Researcher: The target is a DUF3088 domain-containing protein from Pseudomonadota: MKDTLFILRPGFFKDADGPFYCGDSVSVEGLLSFYPQLRGAVDVEYIDAPRPRQAIVARIGEDNQSAPVLVLGNGQTPKDGAIAVQEHDGTRFINDPADIRRYLSSQYGVAHVA

The starting minibinder is: SLSEEQKEEFDDVIYYQYQGGGEPDEKFEEAVKYYLKNAEDYEDFIAYLEENYEKTGNEFLKSLIEILKKKYEEYLSQ

Here is the predicted structure of the unmutated complex.
């Protein structure tokens, strides 16, 4: 089963100020732009900023709603064993943006961060 | 004074109208219908937008205020 990569859609507001984008989501989106083959390797889902973020909640619970987040597919094991993987009810995920990028590089063979 | 939860709810409605790009957005329409049932909440939303429009000059907020005022007038005329 493929990994699922959740990315936050831009255009959200805070205190009626905006529109804003999420810098961490953009950093992951940047890899997808440079290495479009990643879109075939993982399932990419763009989600709305307003909570509850139901697509994420359904996979890893209401306490883990941050984006970006990579939800590992069943049977996937990180090739880089140093990456911290969290778990909710048997579903494994990575929600640290730097670790998401490291995972994509090691797992799918795209360039590594300098 | 609005609570942080109310501000977040209002910011979510602003988001849904923004993402709709001028087309009907189901979540925006649903939220507006919810607030129309309580005139105080609806008036609070408009005041929130007006205050922030005065601070920022954001023309999107002005257009949203106009939409909401028109919807309120239509609601009252029924």
């Amino acid at each position: 089963m493929k990994d699922t990569l959740f990315i936050l859609r831009p255009g959200f507001f805070k205190d009626a100020d905006g529109p804003f984008y999420c810098g961490d989501s953009v950093s992951v989106e940047g890899l997808l732009s440079f290495y479009p083959q990643l879109r075939g390797a993982v399932d990419v889902e763009y989600i709305d900023a307003p909570r509850p973020r139901q697509a994420i909640v359904a996979r890893i619970g209401e306490d883990n709603q941050s984006a970006p987040v990579l939800v590992l597919g069943n049977g996937q094991t990180p090739k880089d064993g140093a990456i911290a993987v969290q778990e909710h009810d048997g579903t494994r995920f990575i929600n640290d943006p730097a670790d998401i990028r490291r995972y994509l590089s090691s797992q799918y063979g795209v360039a590594h961060v300098a | 004074s609005l609570s942080e939860e109310q501000k977040e709810e209002f910011d979510d409605v602003i988001y849904y109208q923004y993402q709709g790009g001028g087309e009907p957005d189901e979540k925006f329409e649903e939220a507006v219908k919810y607030y129309l049932k309580n005139a105080e909440d609806y008036e609070d939303f408009i005041a929130y937008l007006e205050e922030n429009y005065e601070k920022t000059g954001n023309e999107f907020l002005k257009s949203l205020i106009e939409i909401l005022k028109k919807k309120y007038e239509e609601y009252l005329s029924q």

All structures and binding effects here are computed predictions, untested by experiment.

The first step makes the binder mutations K7H and Y48K. What happens?

Modeller: K7 only grazes target D15, while Y48 rests against target D15 and A16 and hydrogen-bonds to the A16 backbone. Predicted binding is greatly reduced, and the model cannot place the binder reliably. Losing the tyrosine's ring and hydroxyl is the likelier cause, though the mutations are not separated. The start remains the working design.

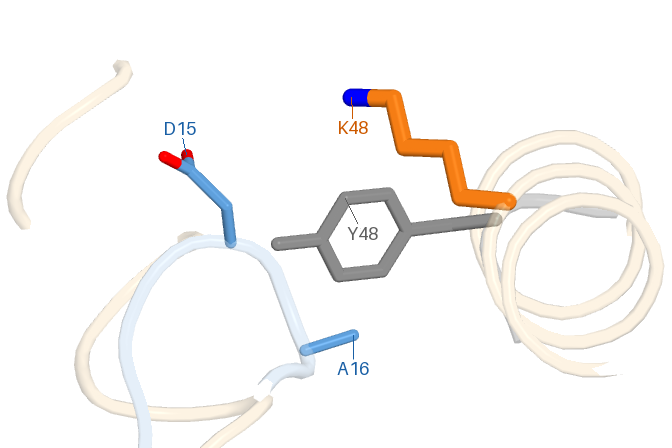
Y48K overlaid on the earlier pose, with the old side chain gray, the new one orange, and target D15 and A16 blue. Only one of the repeated predictions is pictured each time, with dashes for its possible hydrogen bonds; the text follows the consensus of the predictions, so the two can differ.

Researcher: What about Q19T with K27R?

Modeller: Binder Q19 hydrogen-bonds to the backbone of target P10, and binder K27 forms a salt bridge with target D48. The modelled interaction gets much weaker. Arginine keeps the bridge, but threonine makes no lasting contact, perhaps because it is too short to reach that backbone.

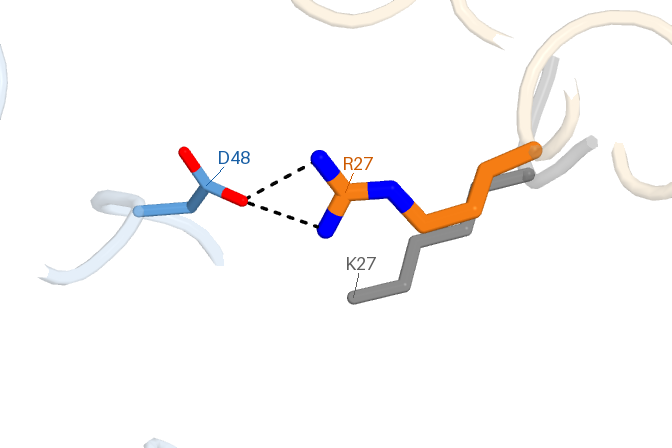
Binder K27R beside target D48.

Researcher: And Y18L together with Y48K?

Modeller: Y18, on the binder's first helix, lies against target G11, F13 and P19, while Y48, on the third, holds target D15 and A16. This variant is far less likely to bind, by the model, and has no dependable placement. Both steps containing Y48K fare badly, which casts suspicion on it without clearing Y18L.

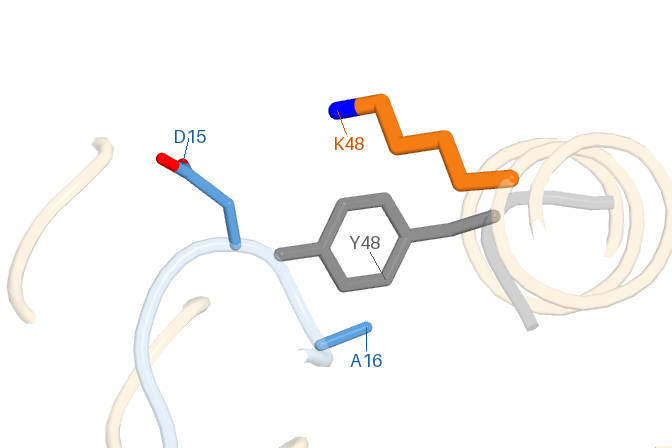
Y48K overlaid on the earlier pose, near target D15 and A16.

Researcher: What do N52Q and K71R do?

Modeller: N52, on the third helix, touches target A16; K71, on the fourth, has no regular partner on the target. Predicted binding is improved, and both mutations enter the working design. Q52 still touches A16 and R71 stays out of contact, so the contacts do not explain the gain.

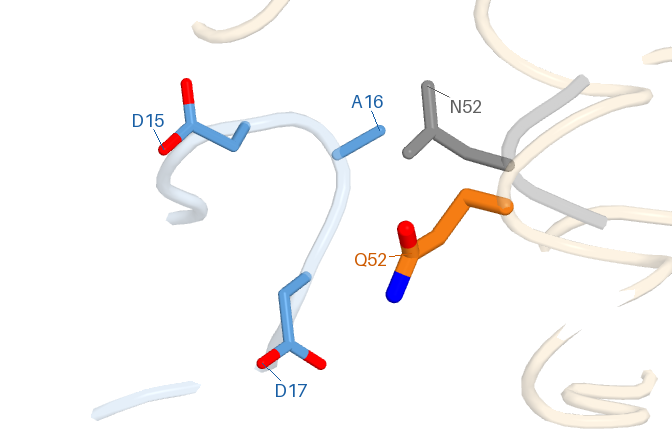
Binder N52Q with target D15, A16 and D17.

Researcher: Next come E4D and D11R, on the first helix.

Modeller: Both original acids sit near the like charge of target D15. Binder D11 also touches target F13 and K14 and hydrogen-bonds to the backbone of D15 and A16. The pair is predicted to be strongly deleterious, leaving no trustworthy pose. Arginine might seem a good match for a nearby acid, but it cannot accept hydrogen bonds from backbone amides as aspartate can, and that probably matters more.

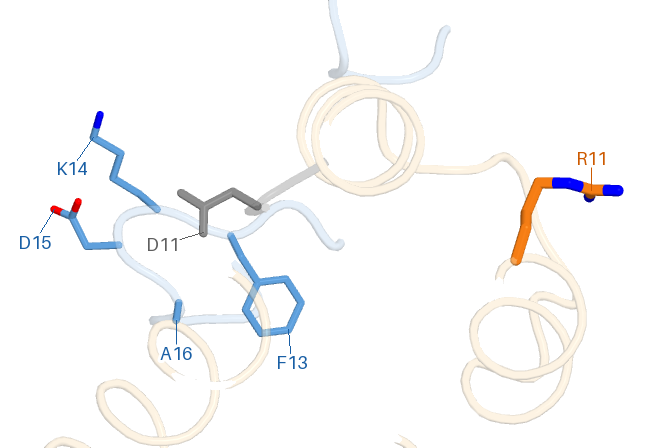
D11R overlaid on the earlier pose, with target F13, K14, D15 and A16.

Researcher: How do I14L and Y48L fare?

Modeller: Binder I14 nestles against target F13 and A16, and binder Y48 supplies its hydrogen bond to the A16 backbone. Predicted binding falls sharply, and the binder's position becomes uncertain. Leucine preserves hydrophobic character, but it cannot make that bond and branches differently from isoleucine. Either change could spoil the fit.

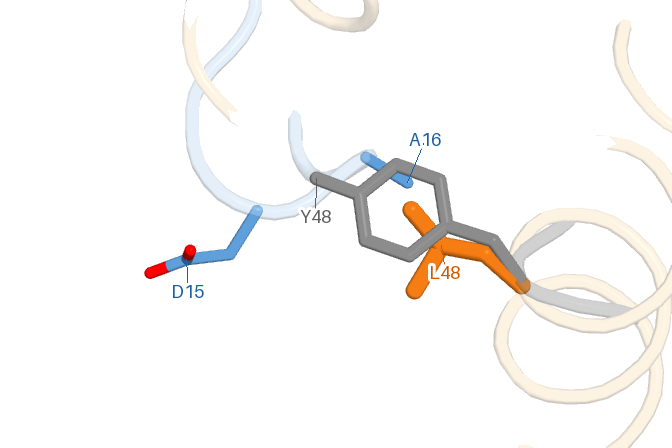
Y48L overlaid on the earlier pose, beside target D15 and A16.

Researcher: What about two tryptophans, I14W and Q52W?

Modeller: Binder I14 and Q52 both touch target A16, with I14 also meeting F13. The model makes binding much less likely and settles on no clear arrangement. Two bulky rings may crowd this part of the target loop.

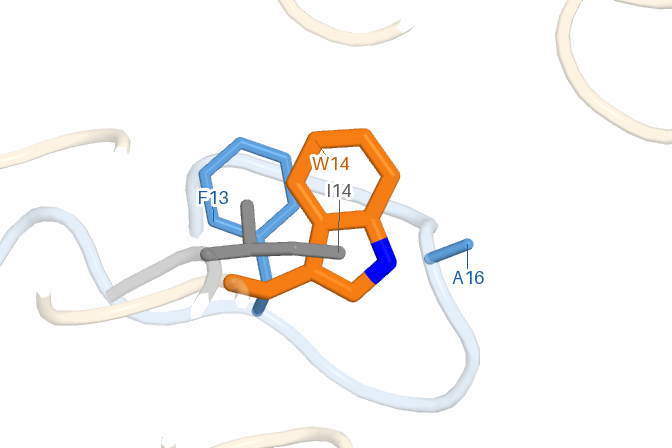
Binder I14W with target F13 and A16.

Researcher: And E4P with Y16H?

Modeller: Binder E4 lies near the negative charge of target D15, and binder Y16 leans on target P50. The modelled interaction becomes far weaker. P4 has no stable contact, and H16 only brushes target D48 and P50. Any relief of repulsion seems outweighed, whether by poorer ring packing or by proline disturbing the start of the helix.

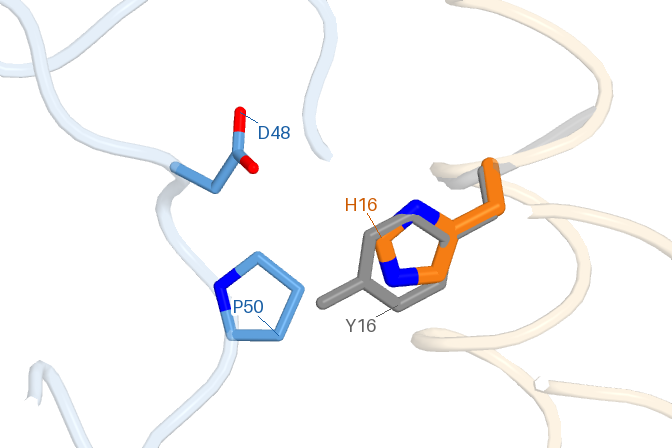
Binder Y16H near target D48 and P50.

Researcher: What follows from D11W and Y15R?

Modeller: Binder D11 bonds to the backbone of target D15 and A16. Binder Y15 spans target G11, F12, D48 and P50, hydrogen-bonding to D48. Predicted binding is severely reduced, with no reliable pose. Arginine could in principle pair with D48, but this step probably removes two anchors at once.

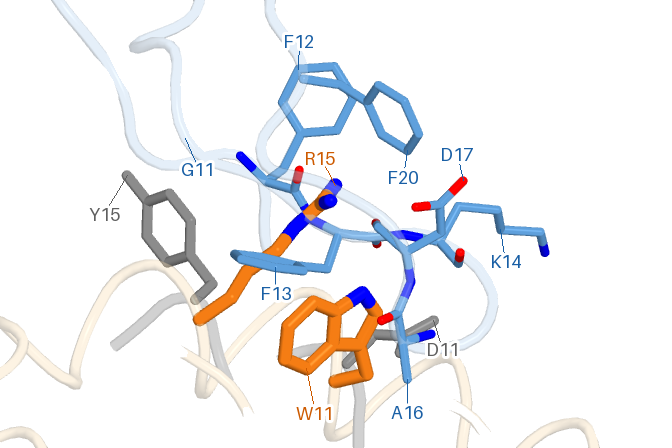
Y15R and D11W overlaid on the earlier pose, with target residues including G11, F12, F13 and A16.

Researcher: How about Q17M and E54K?

Modeller: Neither Q17, on the first helix, nor E54, on the third, consistently touches the target. The modelled interaction gets stronger, so both mutations join the working design. The new side chains also stay out of contact, but binder Q52 now reaches target D17. The benefit may be indirect, through helix packing or overall charge, and cannot be assigned to either mutation alone.

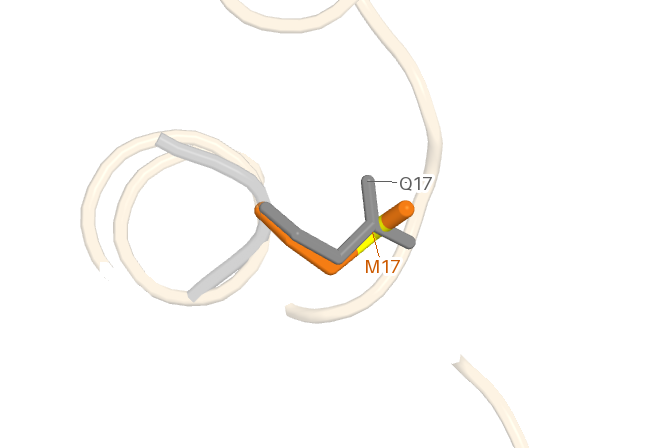
Binder Q17M, with no target residue close enough to draw.

Researcher: What happens with D12H and N58E?

Modeller: Binder D12 sits against target P50, and N58, in a binder loop, skims target G18. Together the mutations are predicted to be highly deleterious. H12 still meets P50, while E58 has no lasting contact. Binder D11 gains packing against target D15, but binder Y48 and Q52 lose theirs against D15 and D17, respectively. That suggests a less favorable seating of the target loop.

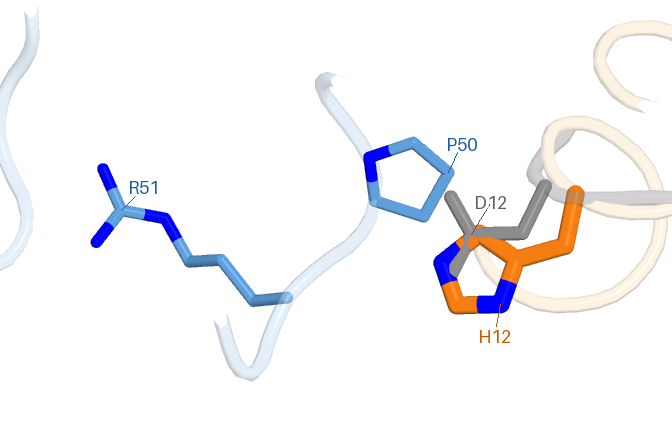
Binder D12H beside target P50 and R51.

Researcher: And E9R with V13I?

Modeller: Both positions are on the first helix, without persistent target contacts. By the model, the variant is much less likely to bind. Neither replacement engages the target either, so the contacts offer no explanation.

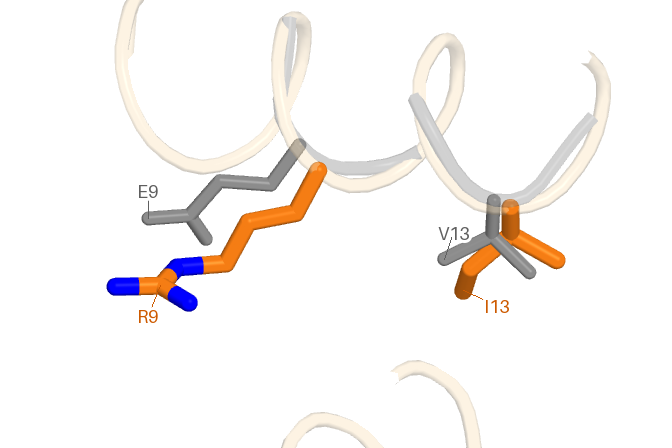
Binder E9R and V13I, with no target residue within drawing range.

Researcher: What do Q19R and F60H give?

Modeller: Binder Q19 bonds to the backbone of target P10, and F60, on the fourth helix, presses against target F13. Predicted binding is reduced. R19 forms a salt bridge with target D48 but approaches the like charge of target R9. H60 touches target F13 and P19, and binder Q52 loses target D17. The new contacts apparently fail to offset the lost backbone bond, the repulsion or the more polar ring.

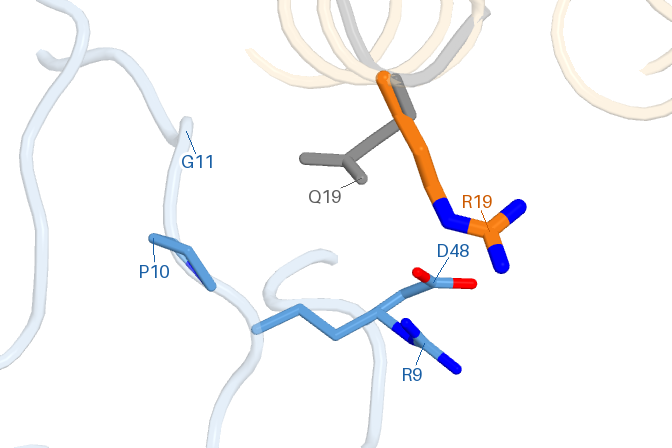
Binder Q19R among target R9, P10, G11 and D48.

Researcher: Suppose the fourth helix swaps charges, with K70E and E74K.

Modeller: Neither original residue has a steady partner on the target. The modelled interaction weakens. The replacements add no contacts and the net charge is the same, leaving the cause unclear.

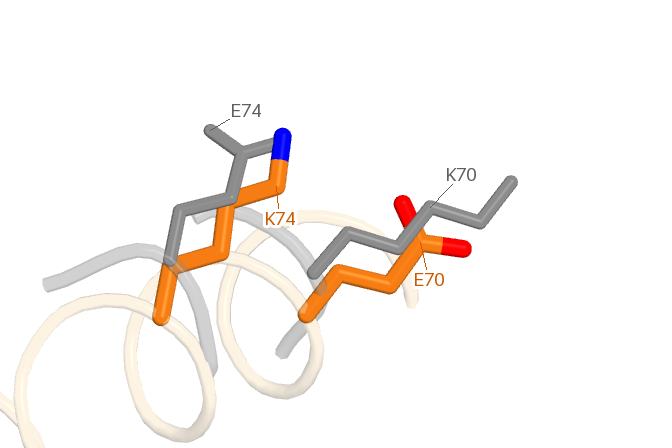
Binder K70E and E74K, with no target residue near enough to show.

Researcher: What if E74K comes with A31K instead?

Modeller: A31, on the binder's second helix, is also off the interface. Predicted binding is essentially unchanged, and the working design stays as it is. Neither lysine engages the target, though the salt bridge between binder K27 and target D48 disappears, hinting that it is dispensable. The result also points toward K70E in the previous step, without isolating it.

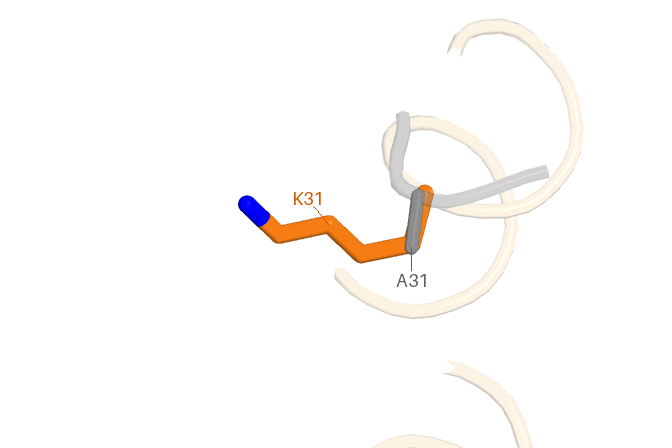
Binder A31K, with no target residue close enough to appear.

Researcher: How do G20A and A39G turn out?

Modeller: G20, on the first helix, and A39, on the third, make no regular target contact. Predicted binding drops steeply. The new residues make none either, and binder Q52 loses target D17. Glycine permits backbone shapes that alanine resists, while alanine better stabilizes a helix, so an effect on the fold is plausible.

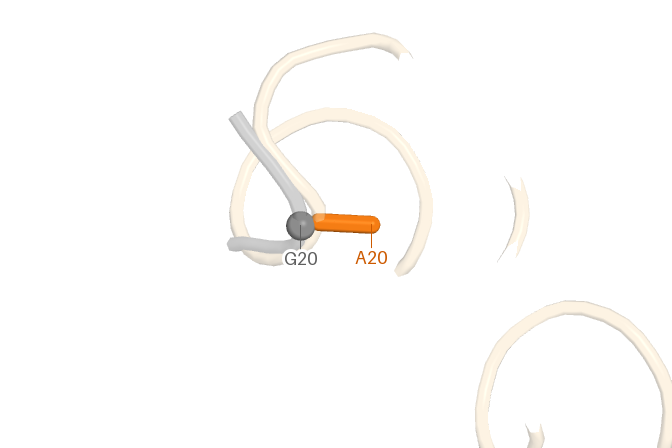
Binder G20A, with no target residue in drawing range.

Researcher: What about Y16L and Y18R?

Modeller: Binder Y16 covers target P50, and binder Y18 covers target G11, F13 and P19. Binding becomes far less likely in the model, and no convincing pose emerges. Flat aromatic rings suit proline and phenylalanine surfaces, and these replacements probably cannot reproduce that packing.

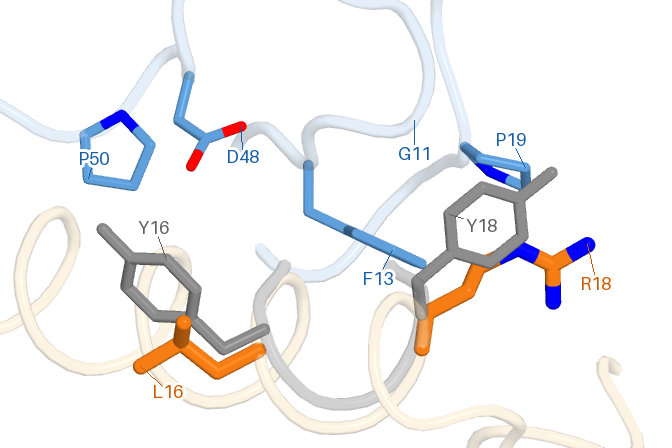
Binder Y18R and Y16L with target G11, F13, P19, D48 and P50.

Researcher: And Y18F with F60N?

Modeller: Both original rings meet target F13, with Y18 extending to target G11 and P19. The modelled interaction is much weaker. F18 retains only F13, and N60 falls out of contact. Binder D11 gains target D15, while binder Q52 loses target D17. Thinner packing around F13 is a likely cause, though the missing hydroxyl and the missing ring cannot be judged separately.

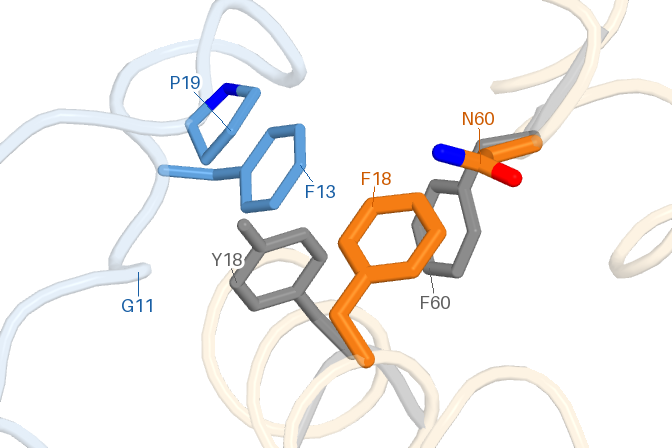
Binder Y18F and F60N near target G11, F13 and P19.

Researcher: What comes of D11W with Y16F?

Modeller: Binder D11 holds the backbone of target D15 and A16, and binder Y16 rests on target P50. This pair is predicted to be very deleterious, with no secure placement. Phenylalanine keeps the ring, so suspicion falls on D11W. Every step replacing D11 loses the pose, consistent with a need for its small carboxylate, although each includes another mutation.

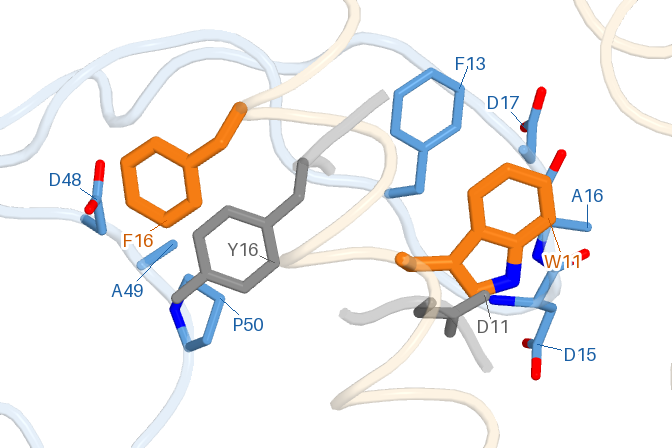
D11W and Y16F overlaid on the earlier pose, with target residues including F13, D15, A16 and P50.

Researcher: Which design is best overall?

Modeller: The working design carrying Q17M, N52Q, E54K and K71R, whose predicted binding is greatly improved over the start and whose interface is modelled with confidence: SLSEEQKEEFDDVIYYMYQGGGEPDEKFEEAVKYYLKNAEDYEDFIAYLEEQYKKTGNEFLKSLIEILKKRYEEYLSQ

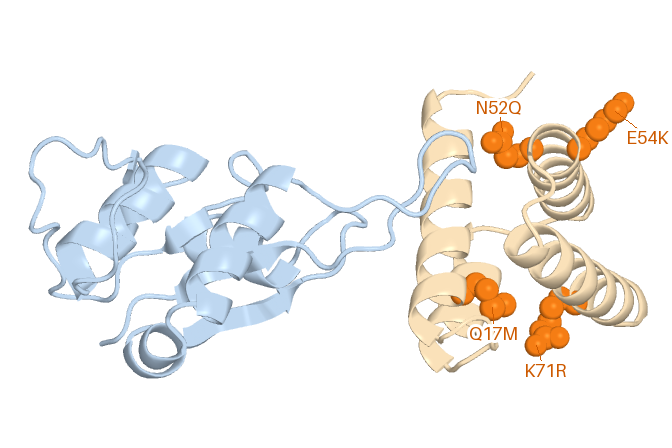
The final complex, with the target pale blue, the binder pale orange, and side chains that differ from the start as orange spheres.

Researcher: What does this target want from a binder?

Modeller: The predictions favor hydrophobic packing and hydrogen bonds along two target loops, one around F13 and the other around P50. On the binder, that means I14 and the aromatic Y18 and F60 around target F13, and the rings of Y15 and Y16 against target P50, with Y15 also bonding to target D48.

They also favor side chains that can bond to the target's backbone: aspartate at binder position 11, despite the nearby acid, glutamine at 19 and tyrosine at 48. Glutamine at 52 fits beside target A16 and D17.

They disfavor trading these residues for positive charges near the target's acids, crowding target A16 with tryptophans, or removing the aromatic rings. Mutations away from the interface can shift predicted binding either way, so those positions need care too. Because the mutations come in pairs, each preference at a single position remains an inference.